# Fitting a helical minibinder to sarcosine oxidase subunit gamma

The binder covered a patch of the gamma subunit of sarcosine oxidase, from Rhizobiaceae, where a helix lies beside strands and loops. The patch had a hydrophobic centre and a polar, partly charged rim.

Target sequence: MNFVLRHPVEELLAAAPAEPALNHLSVPRNRASWSVLAHKGSEATVVQALAAIEGASVRFCGPEEWLVVTNRDGAGAVASALAAIPGASVVEQGDGRTVFSLAGPDSRALLAKCTALDLHPDAFAIGRSANALVCHVGGNVARVARDTYEITVMRSFAASFFSEICLLGREFGLSAGFAD

Starting binder, 75 residues: SSEFIKKLKEFFTEKFDEYSDEISKFFDDNEELFENLNEEMILLLIYYFLKDLFGDDFTFEDFEEIIDEFYEYIQ

The two are predicted to dock like this:
């Protein structure tokens, strides 16, 4: 018997429009991620090793914790590099985390309805990331481009997050769809 | 940038003048490394250094308040 791996928002997206609007929530299915925890006394070594990682986005979660995200194509090389970091515990997240990409001219305004995180460009520059409550769930928010934010939540919260951000996004004409 | 790192050194040596020699040495010892790091990672390395210097009662929240002060200083 072949098991079909279902994305947590698969049935919610069944009615999604075919064409992306200017404000769009992409749901990539080709992502890999790892949680990285620095052991006490190894934090500086871990940060330096993370700075050298290529082909992945390193996202701040706290002074001893990072989320590393990449496309699945490069995941083997990234996993090997992370496993070599002395003084870190590295846990592959697999399907335990769901990544969403919110893009568009109103992306910041929409996200601001969902989080108390200070999203002003002076406080939240491109490349900045932080853990925060977003649409009532814990997640990691990363600003990956001027009008593009990536939000990573635990799989068990993905459907709730998706439903809430889509509801709040109606005033901005938000569309949503899988991205591969 | 070079200028960002220079301003950090000036700010921290002035703010914590009791430790100015230790802070100055820290920046000098890591000059090449800082040129290859983004601002967030540079700030984290400073936090770990200060935590080692000040002890476990110095929290990340304490550091974040200092960084808010730094950004006002360079405006």
């Amino acid at each position: 018997m072949n098991f079909v791996l279902r994305h947590p928002v698969e049935e919610l997206l069944a009615a999604a429009p075919a064409e992306p609007a200017l404000n769009h929530l992409s749901v990539p299915r080709n992502r890999a991620s790892w949680s990285v925890l620095a052991h006490k006394g190894s934090e500086a070594t871990v940060v330096q090793a993370l700075a050298a990682i290529e082909g992945a986005s390193v996202r701040f979660c706290g002074p001893e914790e990072w989320l590393v995200v990449t496309n699945r194509d490069g995941a083997g090389a990234v996993a090997s590099a992370l496993a070599a970091i002395p003084g870190a515990s590295v846990v592959e997240q697999g399907d335990g985390r769901t990544v969403f990409s919110l893009a568009g001219p109103d992306s910041r305004a929409l996200l601001a309805k969902c989080t108390a995180l200070d999203l002003h460009p002076d406080a939240f520059a491109i490349g900045r990331s932080a853990n925060a409550l977003v649409c009532h769930v814990g997640g990691n928010v990363a600003r990956v481009a001027r009008d593009t934010y990536e939000i990573t939540v635990m799989r068990s919260f993905a459907a709730s997050f998706f439903s809430e951000i889509c509801l709040l996004g109606r005033e901005f004409g938000l569309s949503a769809g899988f991205a591969d | 940038s070079s200028e960002f790192i220079k301003k950090l050194k000036e700010f921290f040596t002035e703010k914590f003048d009791e430790y100015s020699d230790e802070i100055s040495k820290f920046f000098d010892d890591n000059e090449e490394l800082f040129e290859n790091l983004n601002e967030e990672m540079i700030l984290l390395l400073i936090y770990y250094f200060l935590k080692d210097l000040f002890g476990d009662d110095f929290t990340f929240e304490d550091f974040e308040e200092i960084i808010d002060e730094f950004y006002e200083y360079i405006q």

All structures and outcomes here came from computation, and none was checked by experiment.

The target's helix contributed Glu43, Ala44, Val47, Gln48, Leu50 and Ala51. Its strands carried Val58, Phe60, Trp66 and the stretch from Gly127 through Arg128 to Ser129, and its loops supplied Lys40, Pro63, Glu64 and Asp122. The binder met this surface mainly with its third helix, helped by the second and fourth helices and a loop.

Every mutation below belongs to the binder. Each variant was built on, and compared with, the best design so far, called the template.

## The third helix and the adjoining loop

Leu44→Tyr with Tyr47→Trp was far inferior to the starting template by the score. Leu44 had rested against the target's Phe60 and Trp66, and Tyr47 against its Pro63. The variant could not be placed on the target with confidence, so its contacts were unknown. Both side chains grew, and crowding was a plausible cause.

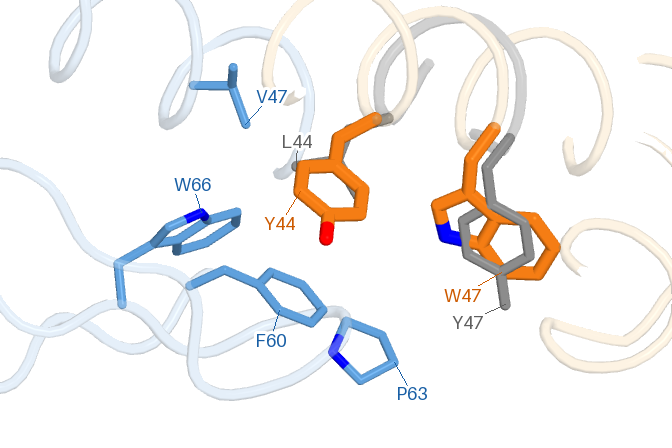
Leu44→Tyr and Tyr47→Trp near target Val47, Phe60, Pro63 and Trp66, with old side chains in gray, new ones in orange and target residues in blue. Here and below, any dashes link polar atoms that lie close in one sampled model; the discussion ignores those that don't recur across predictions.

With Leu45→Ile and Asp56→Ala, computed binding went down sharply. Leu45 had touched Ala44 and Val47 on the target helix, while Asp56, in the loop, had formed a salt bridge with the target's Lys40. No reliable arrangement of the complex emerged. Alanine could not keep the charge pair, and isoleucine branches closer to the backbone than leucine, so either change may have hurt.

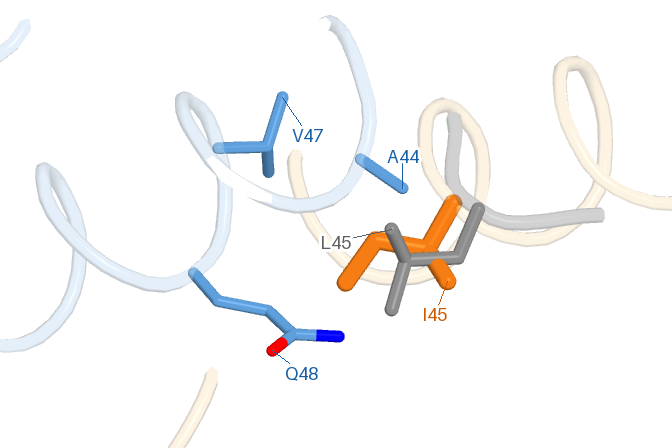
Leu45→Ile beside target Ala44, Val47 and Gln48.

Met41→Leu and Leu45→Lys greatly reduced predicted binding. Met41 had lain across the target's Val47, Leu50 and Ala51, next to the surface covered by Leu45. The variant's position was uncertain. Leucine may have lacked methionine's flexible reach, and lysine brought a charge to a nonpolar contact.

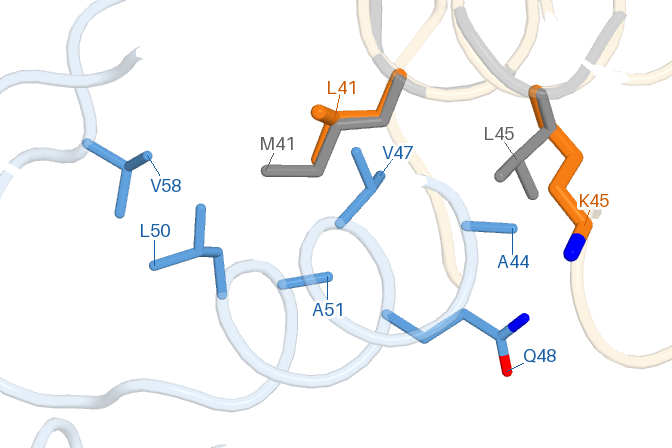
Met41→Leu and Leu45→Lys, with the variant overlaid on the earlier design's pose, among target Ala44, Val47, Gln48, Leu50, Ala51 and Val58.

The variant carrying Tyr47→Arg and Asp56→Ser was much inferior by the score. It gave up both the aromatic ring against the target's Pro63 and the charge that paired with its Lys40. Aromatic faces pack well on proline, which arginine might have imitated poorly, but without a dependable model of the complex the two losses could not be separated.

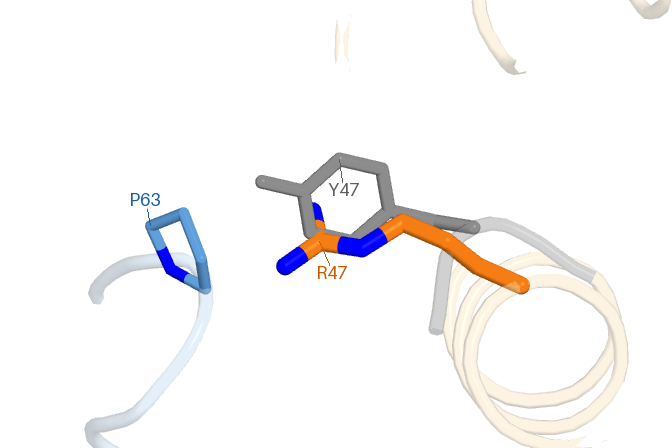
Tyr47→Arg next to target Pro63.

## Between the target's helix and strands

Glu40→Tyr together with Leu45→Gln reduced predicted binding. Tyr40 kept the glutamate's contact with the target's Phe60 and also reached its Arg128. Gln45 made hydrogen bonds to the target's Gln48 and the backbone of its Ala44, but left Val47, and the binder's Met41 slipped off target Leu50. The new polar contacts may not have repaid the lost hydrophobic packing.

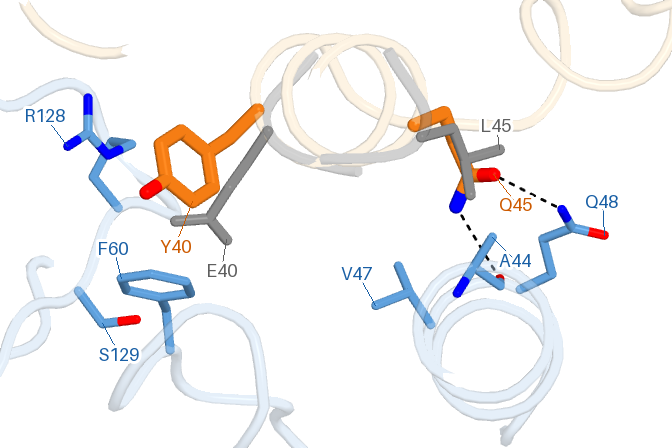
Leu45→Gln and Glu40→Tyr with target Ala44, Val47, Gln48, Phe60, Arg128 and Ser129.

Computed binding fell steeply for Glu40→Asp with Tyr47→Ile, and the binder's placement became unreliable. Aspartate offered less carbon chain than glutamate to lay against the target's Phe60, and isoleucine had no ring for its Pro63. Every variant that replaced Tyr47 had fared badly, though always with a second mutation.

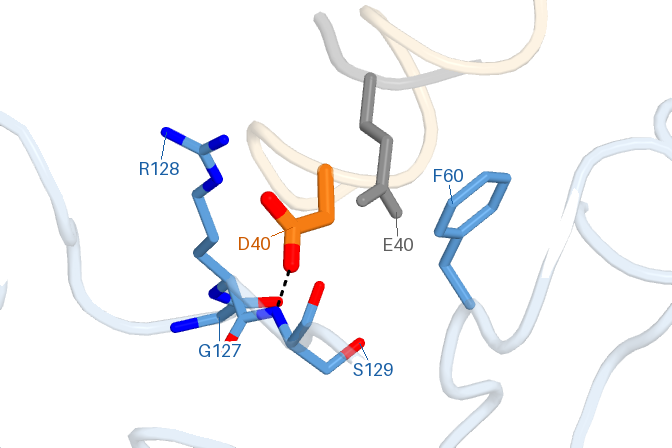
Glu40→Asp near target Phe60, Gly127, Arg128 and Ser129.

Leu44→Pro and Phe60→Ile made a variant far inferior by the score. The binder's Phe60, on its fourth helix, had met the target's Phe60 and Pro63, and Leu44 had covered the aromatic centre. No trustworthy complex was obtained. Proline lacks the backbone NH that a helix needs and probably distorted the third helix, which obscured any effect of the isoleucine.

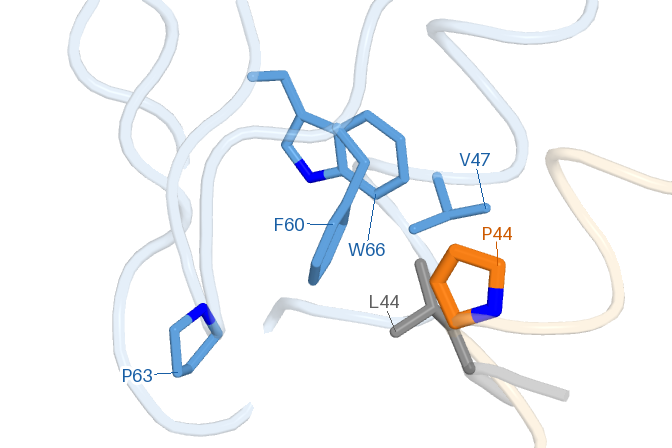
Leu44→Pro facing target Val47, Phe60, Pro63 and Trp66.

Predicted binding was also heavily reduced by Leu45→Ile with Tyr48→Ser. Tyr48 had packed along the target's Glu43, Ala44 and Val47 and hydrogen-bonded to the backbone of its Pro63. Serine kept a hydroxyl but was presumably too short for either job. The variant had no clear position on the target, and Ile45 had appeared in an earlier poor variant, so it too remained suspect.

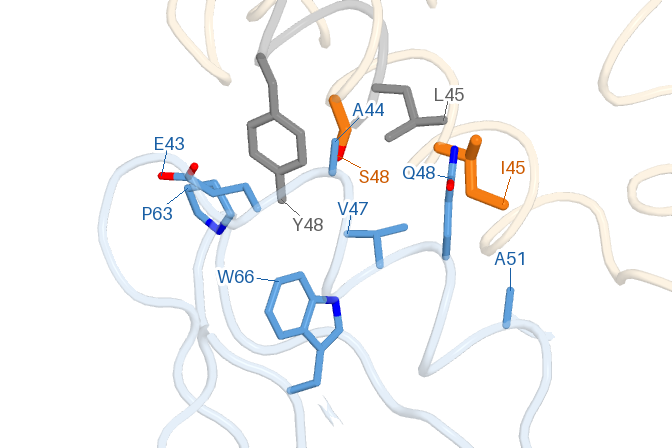
Tyr48→Ser and Leu45→Ile with target Glu43, Ala44, Val47, Gln48, Ala51, Pro63 and Trp66.

For Glu40→Gln with Leu44→Val, computed binding went up, and both mutations entered the template. Gln40 stayed on the target's Phe60 and added contact with its Arg128, while Val44 still met target Phe60 and Trp66. The binder's Met41 now reached Trp66 as well, although its Tyr48 drew away from target Ala44 and Val47. The smaller valine may have let the helix settle more closely, and glutamine removed a charge beside an aromatic ring, but neither was tested alone.

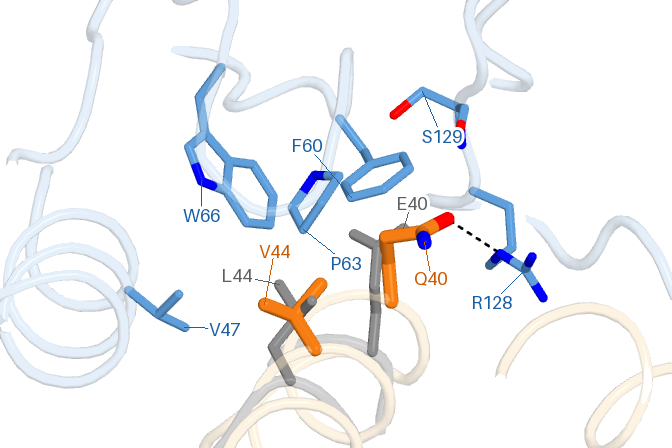
Glu40→Gln and Leu44→Val with target Val47, Phe60, Pro63, Trp66, Arg128 and Ser129.

## The hydrophobic centre and the Pro63 loop

Against this template, Met41→Glu with Tyr48→Glu was far inferior by the score. Met41 had spanned the target's Val47, Leu50, Ala51, Val58 and Trp66, of which Glu41 kept only Val47 and Ala51. Glu48 lost the hydrogen bond to the target's Pro63 backbone and sat near the like charges of its Glu43 and Glu64. The binder's Val44 also left Trp66. A new salt bridge from binder Lys51 to target Glu64 apparently could not offset the poorer packing and likely repulsion.

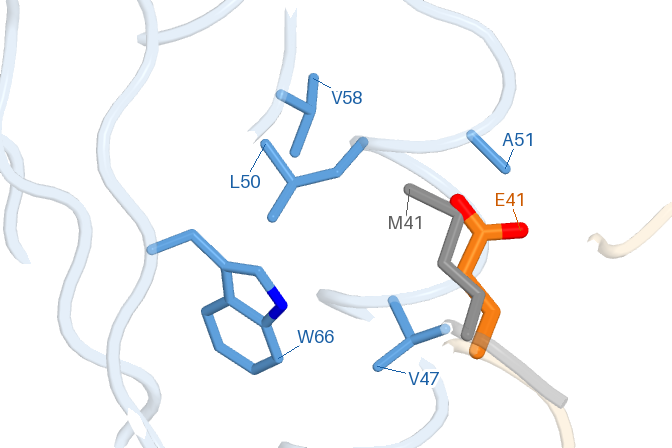
Met41→Glu against target Val47, Leu50, Ala51, Val58 and Trp66.

Asn36→Lys and Phe60→Trp improved predicted binding and were carried forward. On the second helix, Asn36 had made no lasting contact, and Lys36 only grazed the target's Ala51. Trp60 met the same target residues as the phenylalanine, Phe60 and Pro63, while the binder's Tyr48 lost its hydrogen bond to the Pro63 backbone. The broader ring may have covered this surface better, though the contacts did not clearly explain the gain.

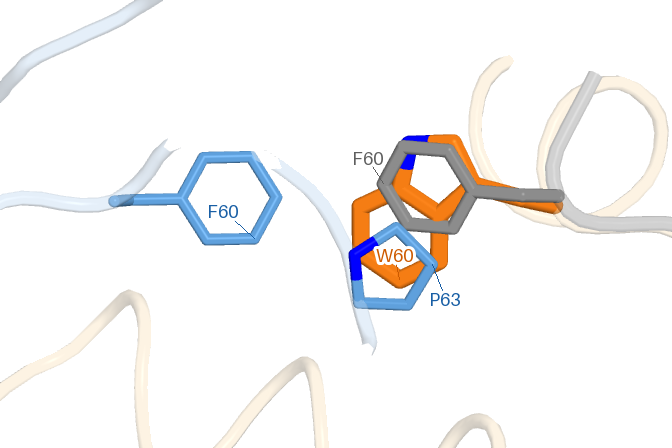
Phe60→Trp on the binder beside target Phe60 and Pro63.

When Met41→Glu was paired with Tyr48→Gln, computed binding dropped a long way. Glu41 again held only the target's Val47 and Ala51, and Gln48 touched its Glu43 but not Pro63. The binder's Val44 came off target Pro63 and Trp66, although its Asp56 regained the salt bridge with target Lys40. Since position 48 was neutral here, repulsion there was not needed for a large loss. A charge in methionine's hydrophobic seat was the likely common cause, though both Glu41 variants also lacked Tyr48.

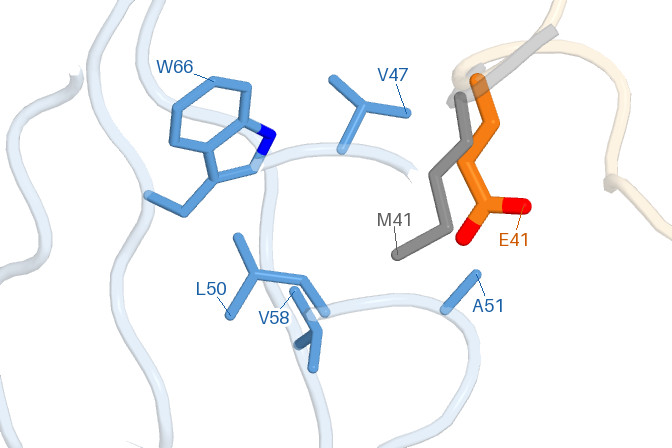
Met41→Glu with target Val47, Leu50, Ala51, Val58 and Trp66 around it.

Tyr48→Ala with Asp56→Leu was inferior by the score. Alanine only brushed the target's Glu43, where tyrosine had packed against both Glu43 and Pro63. Neither residue at position 56 kept a steady contact, which pointed to the missing ring as the more probable cause. Farther away, the binder's Tyr71 lost a hydrogen bond to target Arg128.

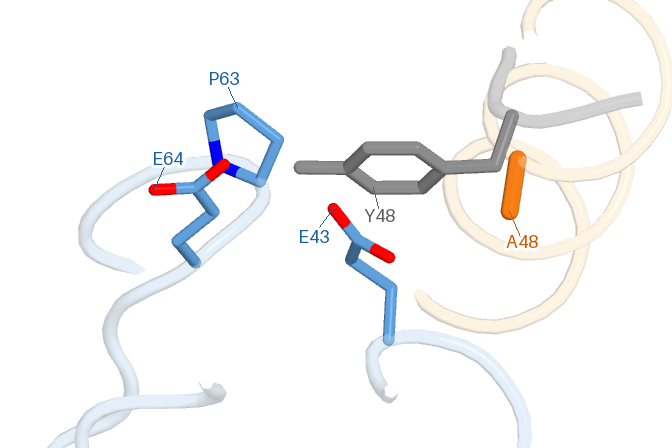
Tyr48→Ala near target Glu43, Pro63 and Glu64.

## The rim at Arg128

Leu43→Gln and Tyr71→Thr left predicted binding essentially unchanged, and the template was kept. Glutamine, like leucine, made only glancing contact with the target's Arg128. Threonine, on the fourth helix, lost the tyrosine's hydrogen bond to that arginine. The bond therefore seemed to matter little, unless Gln43 made up for it.

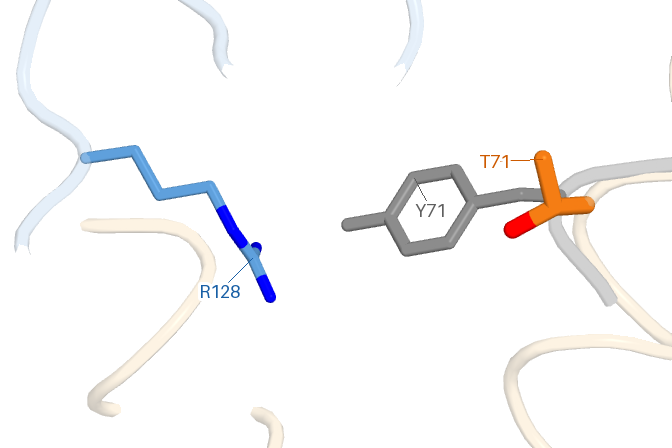
Tyr71→Thr and target Arg128.

Glu39→Val with Leu43→Glu was superior by the score and became the template. Position 39 only skimmed the target's Arg128 before and after, but the binder's new Glu43 formed a salt bridge with it. The binder's Tyr48 also recovered its hydrogen bond to the target's Pro63 backbone. Neither leucine nor glutamine had engaged the arginine, so a well-placed negative charge was the likeliest source of the gain, though Val39 may have contributed.

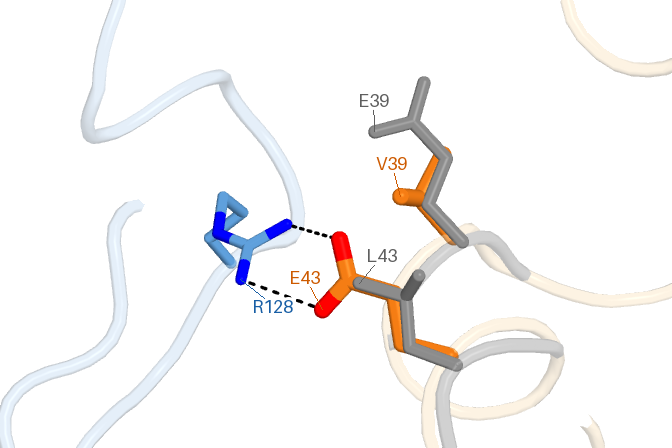
Leu43→Glu and Glu39→Val beside target Arg128.

## What the target asks of a binder

The best design carried Asn36→Lys, Glu39→Val, Glu40→Gln, Leu43→Glu, Leu44→Val and Phe60→Trp. It was far superior to the start by the score, and its interface was predicted with confidence.

Final binder: SSEFIKKLKEFFTEKFDEYSDEISKFFDDNEELFEKLNVQMIEVLIYYFLKDLFGDDFTWEDFEEIIDEFYEYIQ

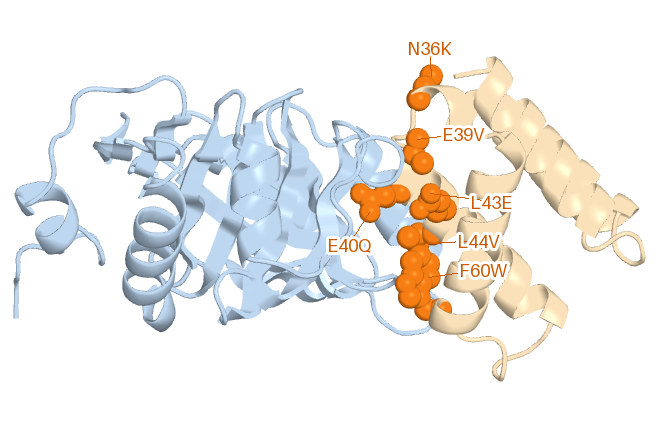
The whole final complex, with the target in pale blue, the binder in pale orange and side chains that differ from the start as orange spheres.

Because mutations came in pairs, the preferences at single positions remained inferences. The predictions favored a hydrophobic face on the binder's third helix: long, flexible Met41 reaching from the target helix to Trp66, compact Val44 over the target's Phe60 and Trp66, and Leu45 against its Ala44 and Val47. Around the target's Pro63 they favored aromatic rings, namely the binder's Tyr47, Trp60 and Tyr48, whose hydroxyl could also bond to the loop's backbone.

At the rim, the predictions favored polar partners: binder Glu43 paired with target Arg128, and binder Gln40 lying on target Phe60 and Arg128 while hydrogen-bonding to the backbone of Ser129. They counted against charges at binder positions 41, 45 and 48, isoleucine or glutamine at 45, tyrosine or proline at 44, and replacing the tyrosines at 47 and 48.